User: The target is a DUF2087 domain-containing protein from Cyanophyceae, possibly just one domain of it. The binder is a nanobody, numbered sequentially along its chain.

Target: MIGRDQVKKMLSRLLNGGLLNRLPKKFSDTELLMASAASSFSAKQQYSEQEVNDHLVNWLRGFTDPTGLDHVTVRRCLIDLKFLLRNPSGSSYWTNEAKISSVLALEARSIHPRDVLSEIQREREARKRVARNDHE

Starting binder: EVQLQESGGGLVQAGGSLRLSCAASGSIAGALFLGWYRQAPGKQREVVAVIVGRDRTDYVDSVKGRFTISRDNAKNTVYLQMNSLKPEDTAVYYCNVFLEPPEISPEWGKGTLVTVSS

Backbone model:
């Protein structure tokens, strides 16, 4: 299982260039990102497919480019990697708490990718102001 | 199907200890995940301690070193030993047992109230 510092480092690397527009190429990065997405759902709650879609649209907002990485791709990846389970008809979805906890330490669940991106952007703006003031 | 009964809560002074029990009506030996959660008034239910697979434990920062999750498969019971209790630990405590499909994981029990007075 992966802790707070390692998750922050992974997200900083993925988001250093701005909005995420595809799933990470490296499987371990995709697995961590999917664990983080799954951890945002409520334990033991059953969701319809539309409720899963709405949750993922909201979760992805602020750190993804929706034209390149959308909620359908993320939902399929969550199912394929077994972070999200469903009944055969697809009428009900729920989280795989065992899978999430096997990948992601409890301390790391508080980290949201949009907050990591916001911090990168704030630090970048602060360095620009200091550099401009030094030249004046 | 499997049902959960939490017990062992009560009123305790800060610094005190309690041991919570979660009795399952069926086997937990093959459970993929066991967890303790708590819900304070006006807040969301949050995880505090887990056992993943056979014996790998994890805790949220606020309880590390004070709480210990354990299991007794022969009694189909999950425990939470809570030491050095603080008023901030006041909540209704619930257990979660996640069984391997196709077994149906039990629903939430009624919980057990822990009140820590200052």
């Amino acid at each position: 299982m992966i802790g707070r510092d390692q998750v922050k480092k992974m997200l900083s690397r993925l988001l250093n260039g701005g909005l995420l527009n595809r799933l990470p190429k490296k499987f371990s990065d995709t697995e961590l990102l999917m664990a983080s997405a799954a951890s945002s759902f409520s334990a033991k709650q059953q969701y319809s497919e539309q409720e899963v879609n709405d949750h993922l649209v909201n979760w992805l907002r602020g750190f993804t480019d929706p034209t390149g990485l959308d909620h359908v791709t993320v939902r399929r990846c969550l199912i394929d990697l077994k972070f999200l389970l469903r009944n055969p008809s697809g009428s009900s979805y729920w989280t795989n708490e065992a899978k999430i906890s096997s990948v992601l330490a409890l301390e790391a669940r508080s980290i949201h990718p949009r907050d990591v991106l916001s911090e990168i952007q704030r630090e970048r703006e602060a360095r620009k102001r200091v550099a401009r003031n030094d030249h004046e | 199907e499997v049902q959960l009964q939490e017990s062992g809560g009560g009123l305790v002074q800060a610094g005190g200890s309690l041991r919570l029990s979660c009795a399952a009506s069926g086997s937990i030996a093959g459970a993929l995940f066991l967890g303790w959660y708590r819900q304070a008034p006006g807040k969301q239910r949050e995880v505090v301690a887990v056992i993943v697979g056979r014996d790998r434990t994890d805790y949220v920062d606020s309880v590390k070193g004070r709480f210990t999750i354990s299991r007794d498969n022969a009694k189909n019971t999950v425990y939470l030993q809570m030491n050095s209790l603080k008023p901030e630990d006041t909540a209704v405590y619930y257990c979660n047992v996640f069984l391997e499909p196709p077994e149906i994981s039990p629903e939430w029990g009624k919980g057990t109230l822990v009140t820590v007075s200052s």

Where does it sit?

Reply: All structures and outcomes here come from prediction, and real binding may differ. The site spans helices, strands and loops. The binder's F33 in CDR1 lies against the target's helical E97, A98 and S101. The binder's V47, V50, D58 and V60 surround the target's L106, while its D61 and K64 form salt bridges with the target's R4 and E107. CDR3 and the framework's Y37 and W108 meet the target loop carrying A43 and K44.

User: Is predicted binding gained or reduced with R56A?

Reply: Reduced, greatly. The binder's R56 in CDR2 rests against the target's M1, and with alanine the model cannot place the binder reliably. Losing the long chain, its positive charge or both may be responsible. The starting design remains the incumbent, the best so far.

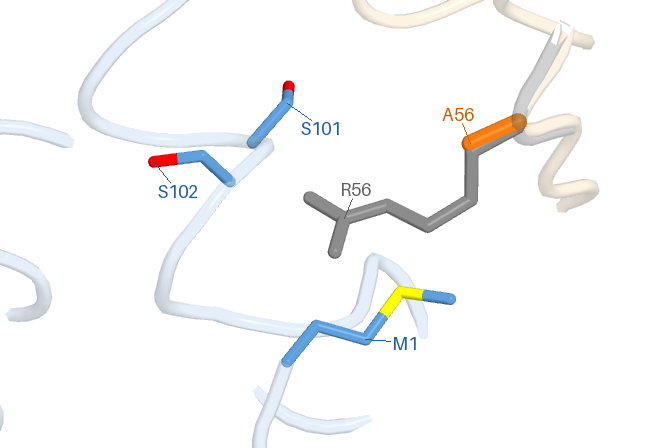
R56A overlaid on the incumbent's pose near the target's M1, S101 and S102, with the old side chain gray, the new one orange and target residues blue. In every panel, a dashed line is a polar contact in that particular model; the description keeps to bonds found in a majority of the models.

User: I need a binder at least as good as the incumbent. Is F98L+P101G+P106D predicted to clear that bar?

Reply: No, it falls far short, with no dependable pose. In the incumbent's CDR3, F98 touches the target's N96 and A98, P101 has no steady partner, and the backbone of P106 hydrogen-bonds to the target's K44. Removing an aromatic ring and two prolines could shrink the contact and loosen the loop, but their effects cannot be separated.

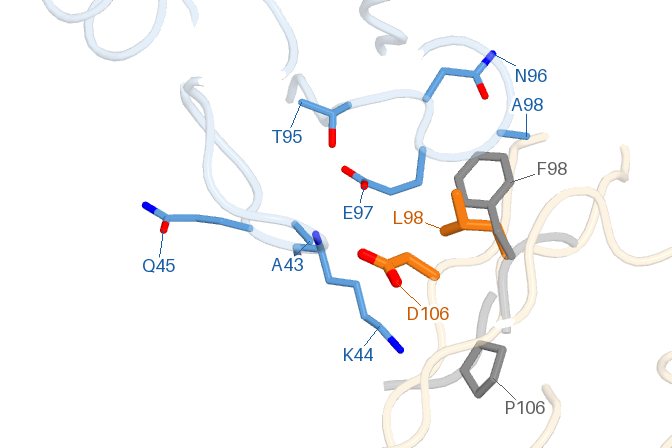
F98L and P106D overlaid on the incumbent's pose near the target's K44, N96 and A98.

User: Tag the prediction for D58L+Y59V+N96Y: better, worse or tie.

Reply: Worse, by a wide margin, and the placement becomes uncertain. In CDR2, D58 contacts the target's M1 and L106 and hydrogen-bonds to the latter's backbone, while Y59 only grazes that leucine. The binder's N96 in CDR3 hydrogen-bonds to the target's K44. Leucine's side chain cannot hydrogen-bond and tyrosine is much bulkier than asparagine, so either might contribute.

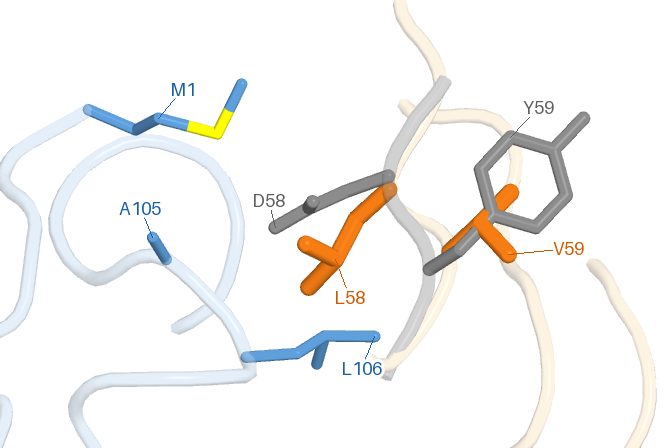
D58L and Y59V overlaid on the incumbent's pose near the target's M1, A105 and L106.

User: Characterise the expected binding outcome of T57D.

Reply: Severely impaired binding, with no trustworthy pose. The binder's T57 in CDR2 makes no steady target contact, so contacts don't explain this. A negative charge between its R56 and D58 might disturb those interface residues.

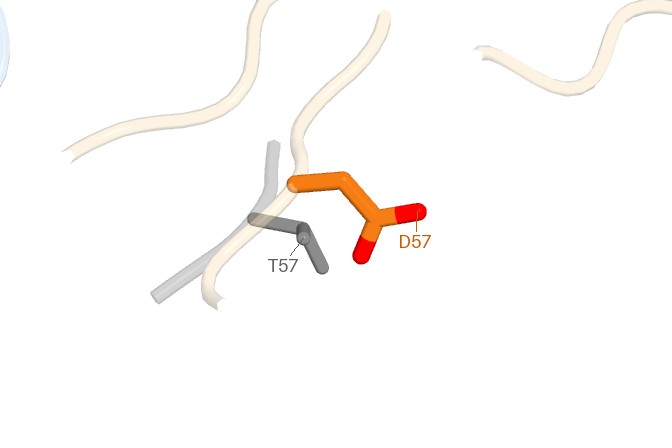
T57D, with no target residue close enough to be drawn.

User: Does the model gain or lose binding with F33P+D58G+Y59W?

Reply: It loses a great deal and finds no convincing arrangement. The mutant removes the binder's F33 ring from the target's E97, A98 and S101, strips the D58 side chain from beside the target's M1 and L106, and enlarges the marginal Y59. Proline and glycine may also alter the backbone, so no single edit can be blamed.

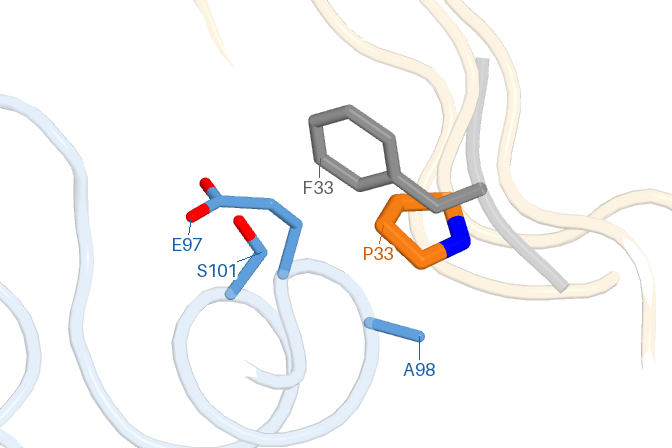
F33P overlaid on the incumbent's pose near the target's E97, A98 and S101.

User: Is R56I expected to be at least as good as the incumbent?

Reply: No, it falls well short, and its position on the target is unresolved. Isoleucine might seem a suitable neighbour for the target's M1, but it is shorter than arginine, branched and uncharged. Together with alanine, it suggests that hydrophobicity alone is not enough here.

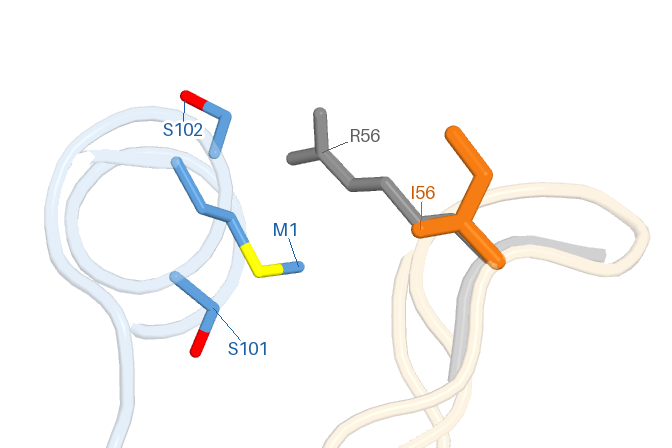
R56I near the target's M1, S101 and S102.

User: Better, worse or tie for F33I in the model?

Reply: Worse, markedly, with no reliable docking. This isolates the binder's position 33. Isoleucine stays hydrophobic, so the broad, flat phenyl ring probably fits the target's helix at E97, A98 and S101 in a way a branched chain cannot.

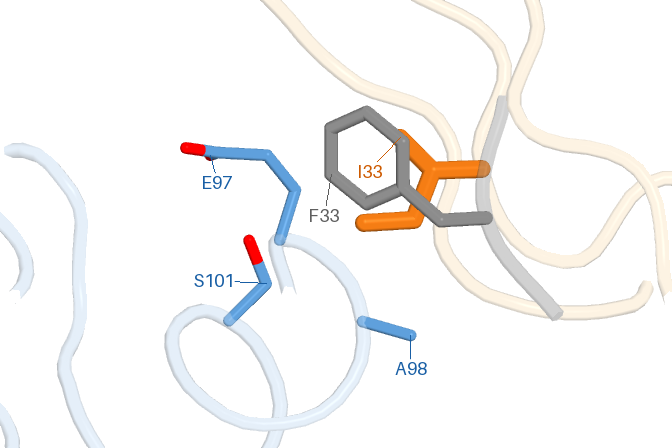
F33I near the target's E97, A98 and S101.

User: What is the predicted outcome of R56H+N96V+P106Y?

Reply: Heavily impaired binding, without a settled pose. Histidine shortens the binder residue facing the target's M1 and is mostly neutral. The other edits alter CDR3 residues that hydrogen-bond to the target's K44. Given the earlier mutants, position 56 could account for the loss, but it is not isolated here.

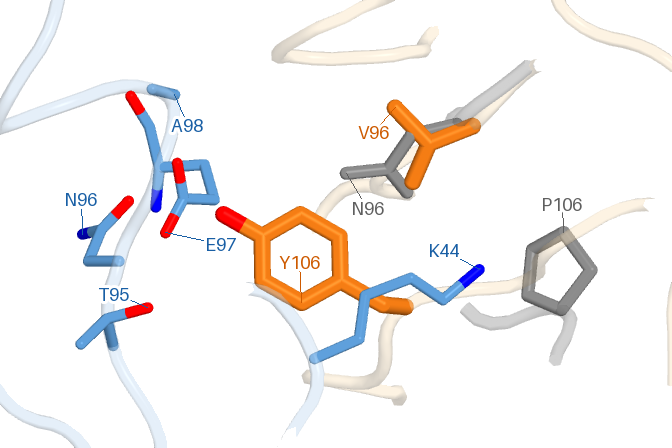
P106Y and N96V overlaid on the incumbent's pose near the target's K44, N96 and E97.

User: Is computed binding gained or reduced with F98W?

Reply: Gained. The binder's residue 98 keeps the target's N96 and trades A98 for L85 on a strand. The binder's S105 now meets the target's Q46 and W94, and its P106 leans against the target's K44, although the binder's N96 and P106 lose their hydrogen bonds to that lysine. The larger ring seems to settle CDR3 against hydrophobic surface, outweighing those bonds. This mutant becomes the incumbent.

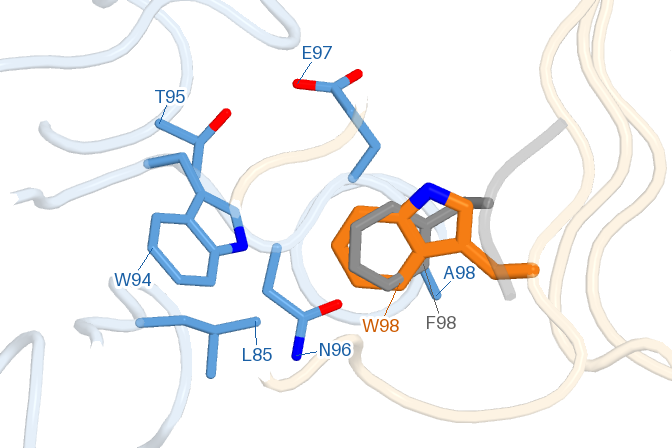
F98W near the target's L85, W94, N96 and A98.

User: Does F33P+V52D+D58R clear the new incumbent's bar in the prediction?

Reply: No, it misses by a long way and cannot be placed with confidence. The binder again loses its F33 ring. In CDR2, V52D puts a charge where valine nestles against the target's M1, S101 and S102, and D58R reverses the charge of the residue bonded to the target's L106 backbone. Any of these could be costly.

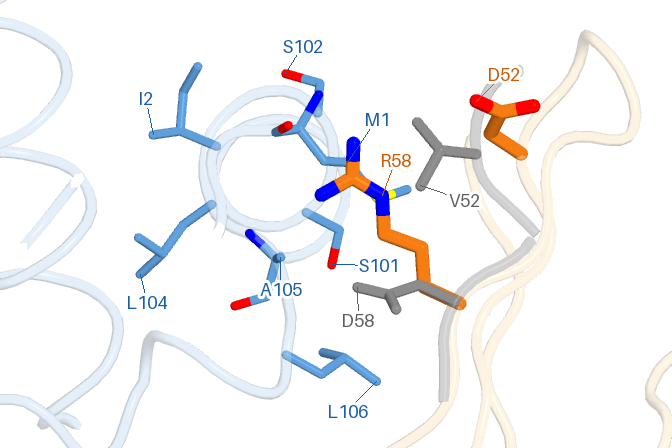
D58R and V52D overlaid on the incumbent's pose near the target's M1, S101, S102 and L106.

User: Tag F33Y+P102N+I104L as predicted better, worse or tie.

Reply: Worse, considerably, with no credible pose. Tyrosine keeps the ring facing the target's helix but adds a hydroxyl. In CDR3, P102 only brushes the target's L85 and W94, and I104 brushes that same tryptophan. The hydroxyl may fit poorly, or the loop may change shape without its proline; this mutant cannot tell us which.

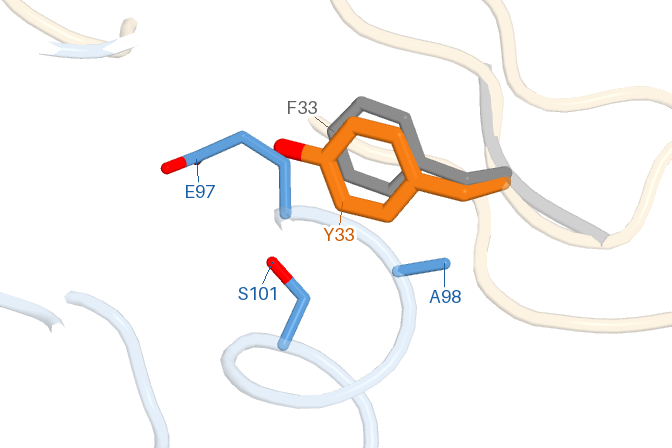
F33Y overlaid on the incumbent's pose near the target's E97, A98 and S101.

User: Characterise the modelled outcome of L34M+W98F+P106M.

Reply: Greatly improved binding. The binder's P106 touches the target's K44 and W94, and methionine keeps both while reaching Q45 and Q46. The restored F98 holds the target's L85 and N96 and adds W94 and E97. The binder's E100 and P101 gain the target's L85 and W94 respectively, while its S105 loses its contacts and its Y37 loses a hydrogen bond to the target's E97.

Flexible methionine plausibly fills the space between the target's loop and strand. However, the binder's residue 34 in CDR1, which has no steady target contact before or after, could help indirectly, so the credit belongs to the combination. All three edits carry into the new incumbent.

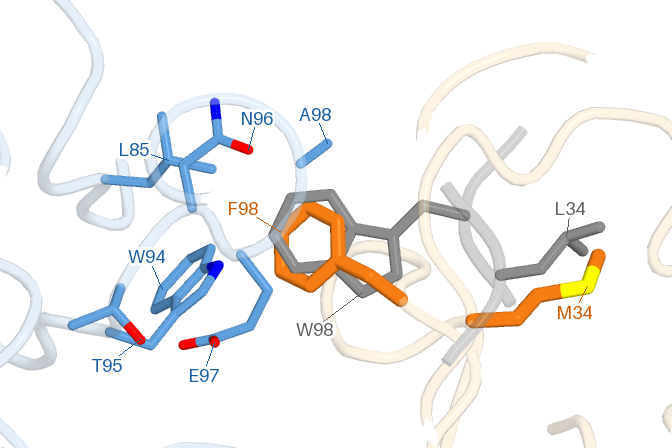
W98F and L34M near the target's L85, W94, N96 and E97.

User: Is predicted binding gained or reduced with R56K?

Reply: Neither; it's about unchanged. Lysine keeps the contact with the target's M1, though the binder's N96 slips away from the target's K44. Beside the alanine and isoleucine results on the starting design, this suggests a need for length, positive charge or both. The incumbent keeps arginine.

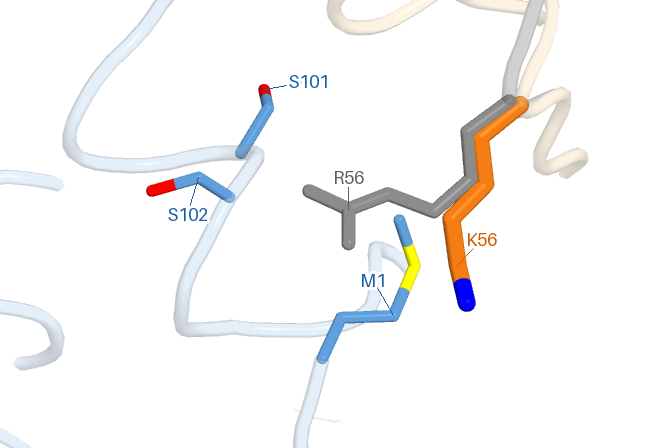
R56K near the target's M1, S101 and S102.

User: Is F33D+Y59V+P101F expected to match the incumbent at least?

Reply: No, it falls far below, and the pose shifts. The binder's D33 forms a salt bridge with the target's K44 and still touches E97, but leaves A98 and S101. The binder's F101 lacks proline's contact with the target's W94, and its V59 stays marginal.

The binder's Y37, V50 and V52 gain the target's K44, E97 and A98 respectively, but its V50 and V60 let go of the target's L106 and its V52 leaves S102. The new salt bridge apparently cannot repay the lost hydrophobic contact.

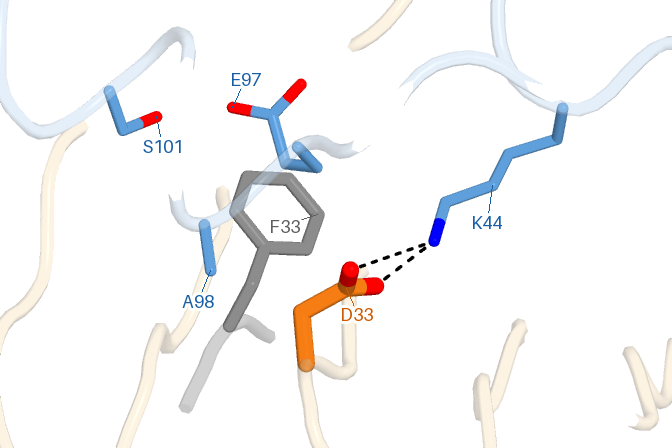
F33D near the target's K44, E97, A98 and S101.

User: Better, worse or tie: what is predicted for F33Q+P101Y+M106S?

Reply: Worse, by far, with the binder's placement in doubt. Polar glutamine replaces the ring on the target's helix, tyrosine replaces the proline against the target's W94, and serine is probably too short to span the target's K44, Q45, Q46 and W94 as methionine does. Their separate costs are unknown.

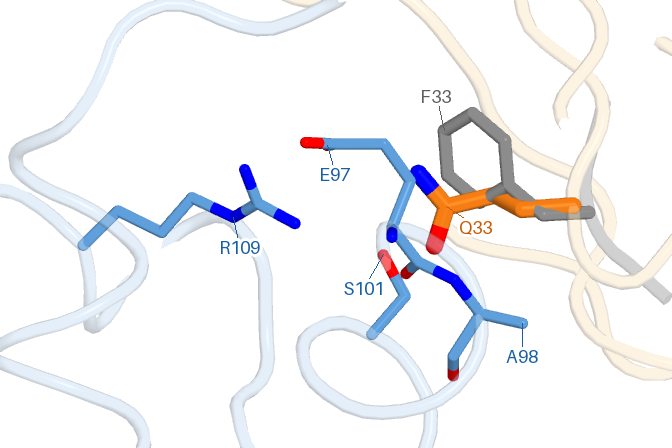
F33Q overlaid on the incumbent's pose near the target's E97, A98, S101 and R109.

User: Characterise the computed outcome of Y59L.

Reply: Essentially unchanged binding. Either side chain at this CDR2 position only skims the target's L106, so the ring appears dispensable. The incumbent keeps tyrosine.

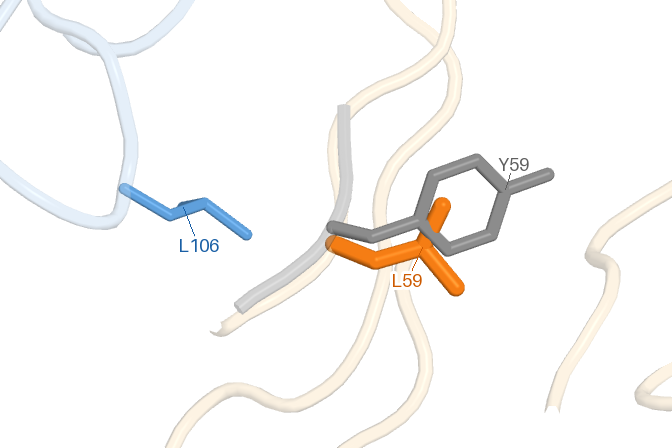
Y59L near the target's L106.

User: Which design is best overall?

Reply: The one with L34M+P106M relative to the start, position 98 having returned to phenylalanine. It is predicted to bind far better than the starting design, with a confidently modelled interface.

Final binder: EVQLQESGGGLVQAGGSLRLSCAASGSIAGALFMGWYRQAPGKQREVVAVIVGRDRTDYVDSVKGRFTISRDNAKNTVYLQMNSLKPEDTAVYYCNVFLEPPEISMEWGKGTLVTVSS

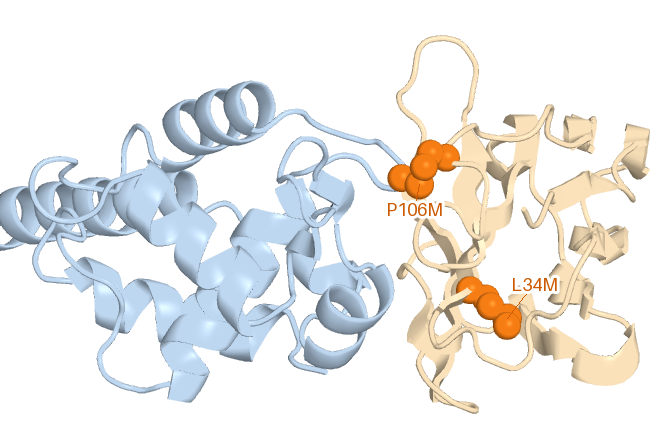
The final complex, with the target pale blue, the binder pale orange and side chains that differ from the start as orange spheres.

User: What does this target want from a binder?

Reply: The predictions favor phenylalanine at binder position 33 against the target's E97, A98 and S101, and a long, positive arginine or lysine at 56 beside the target's M1. The best design also surrounds the target's L106 with V47, V50 and V60, hydrogen-bonds to its backbone through D58, and pairs D61 with the target's R4, although none of these is tested alone.

In CDR3, they favor an aromatic residue at 98 near the target's L85 and N96, proline at 101 against the target's W94, and methionine at 106 reaching the target's K44 to Q46, with M34 alongside as part of that combination. Close contact here appears to matter more than hydrogen bonds to the target's K44.

They disfavor alanine or isoleucine at binder position 56, aspartate at 57 and isoleucine at 33. Every other replacement of F33 also fares poorly, though always among other edits, as does the mutant that gains a salt bridge while loosening its hold on the target's L106.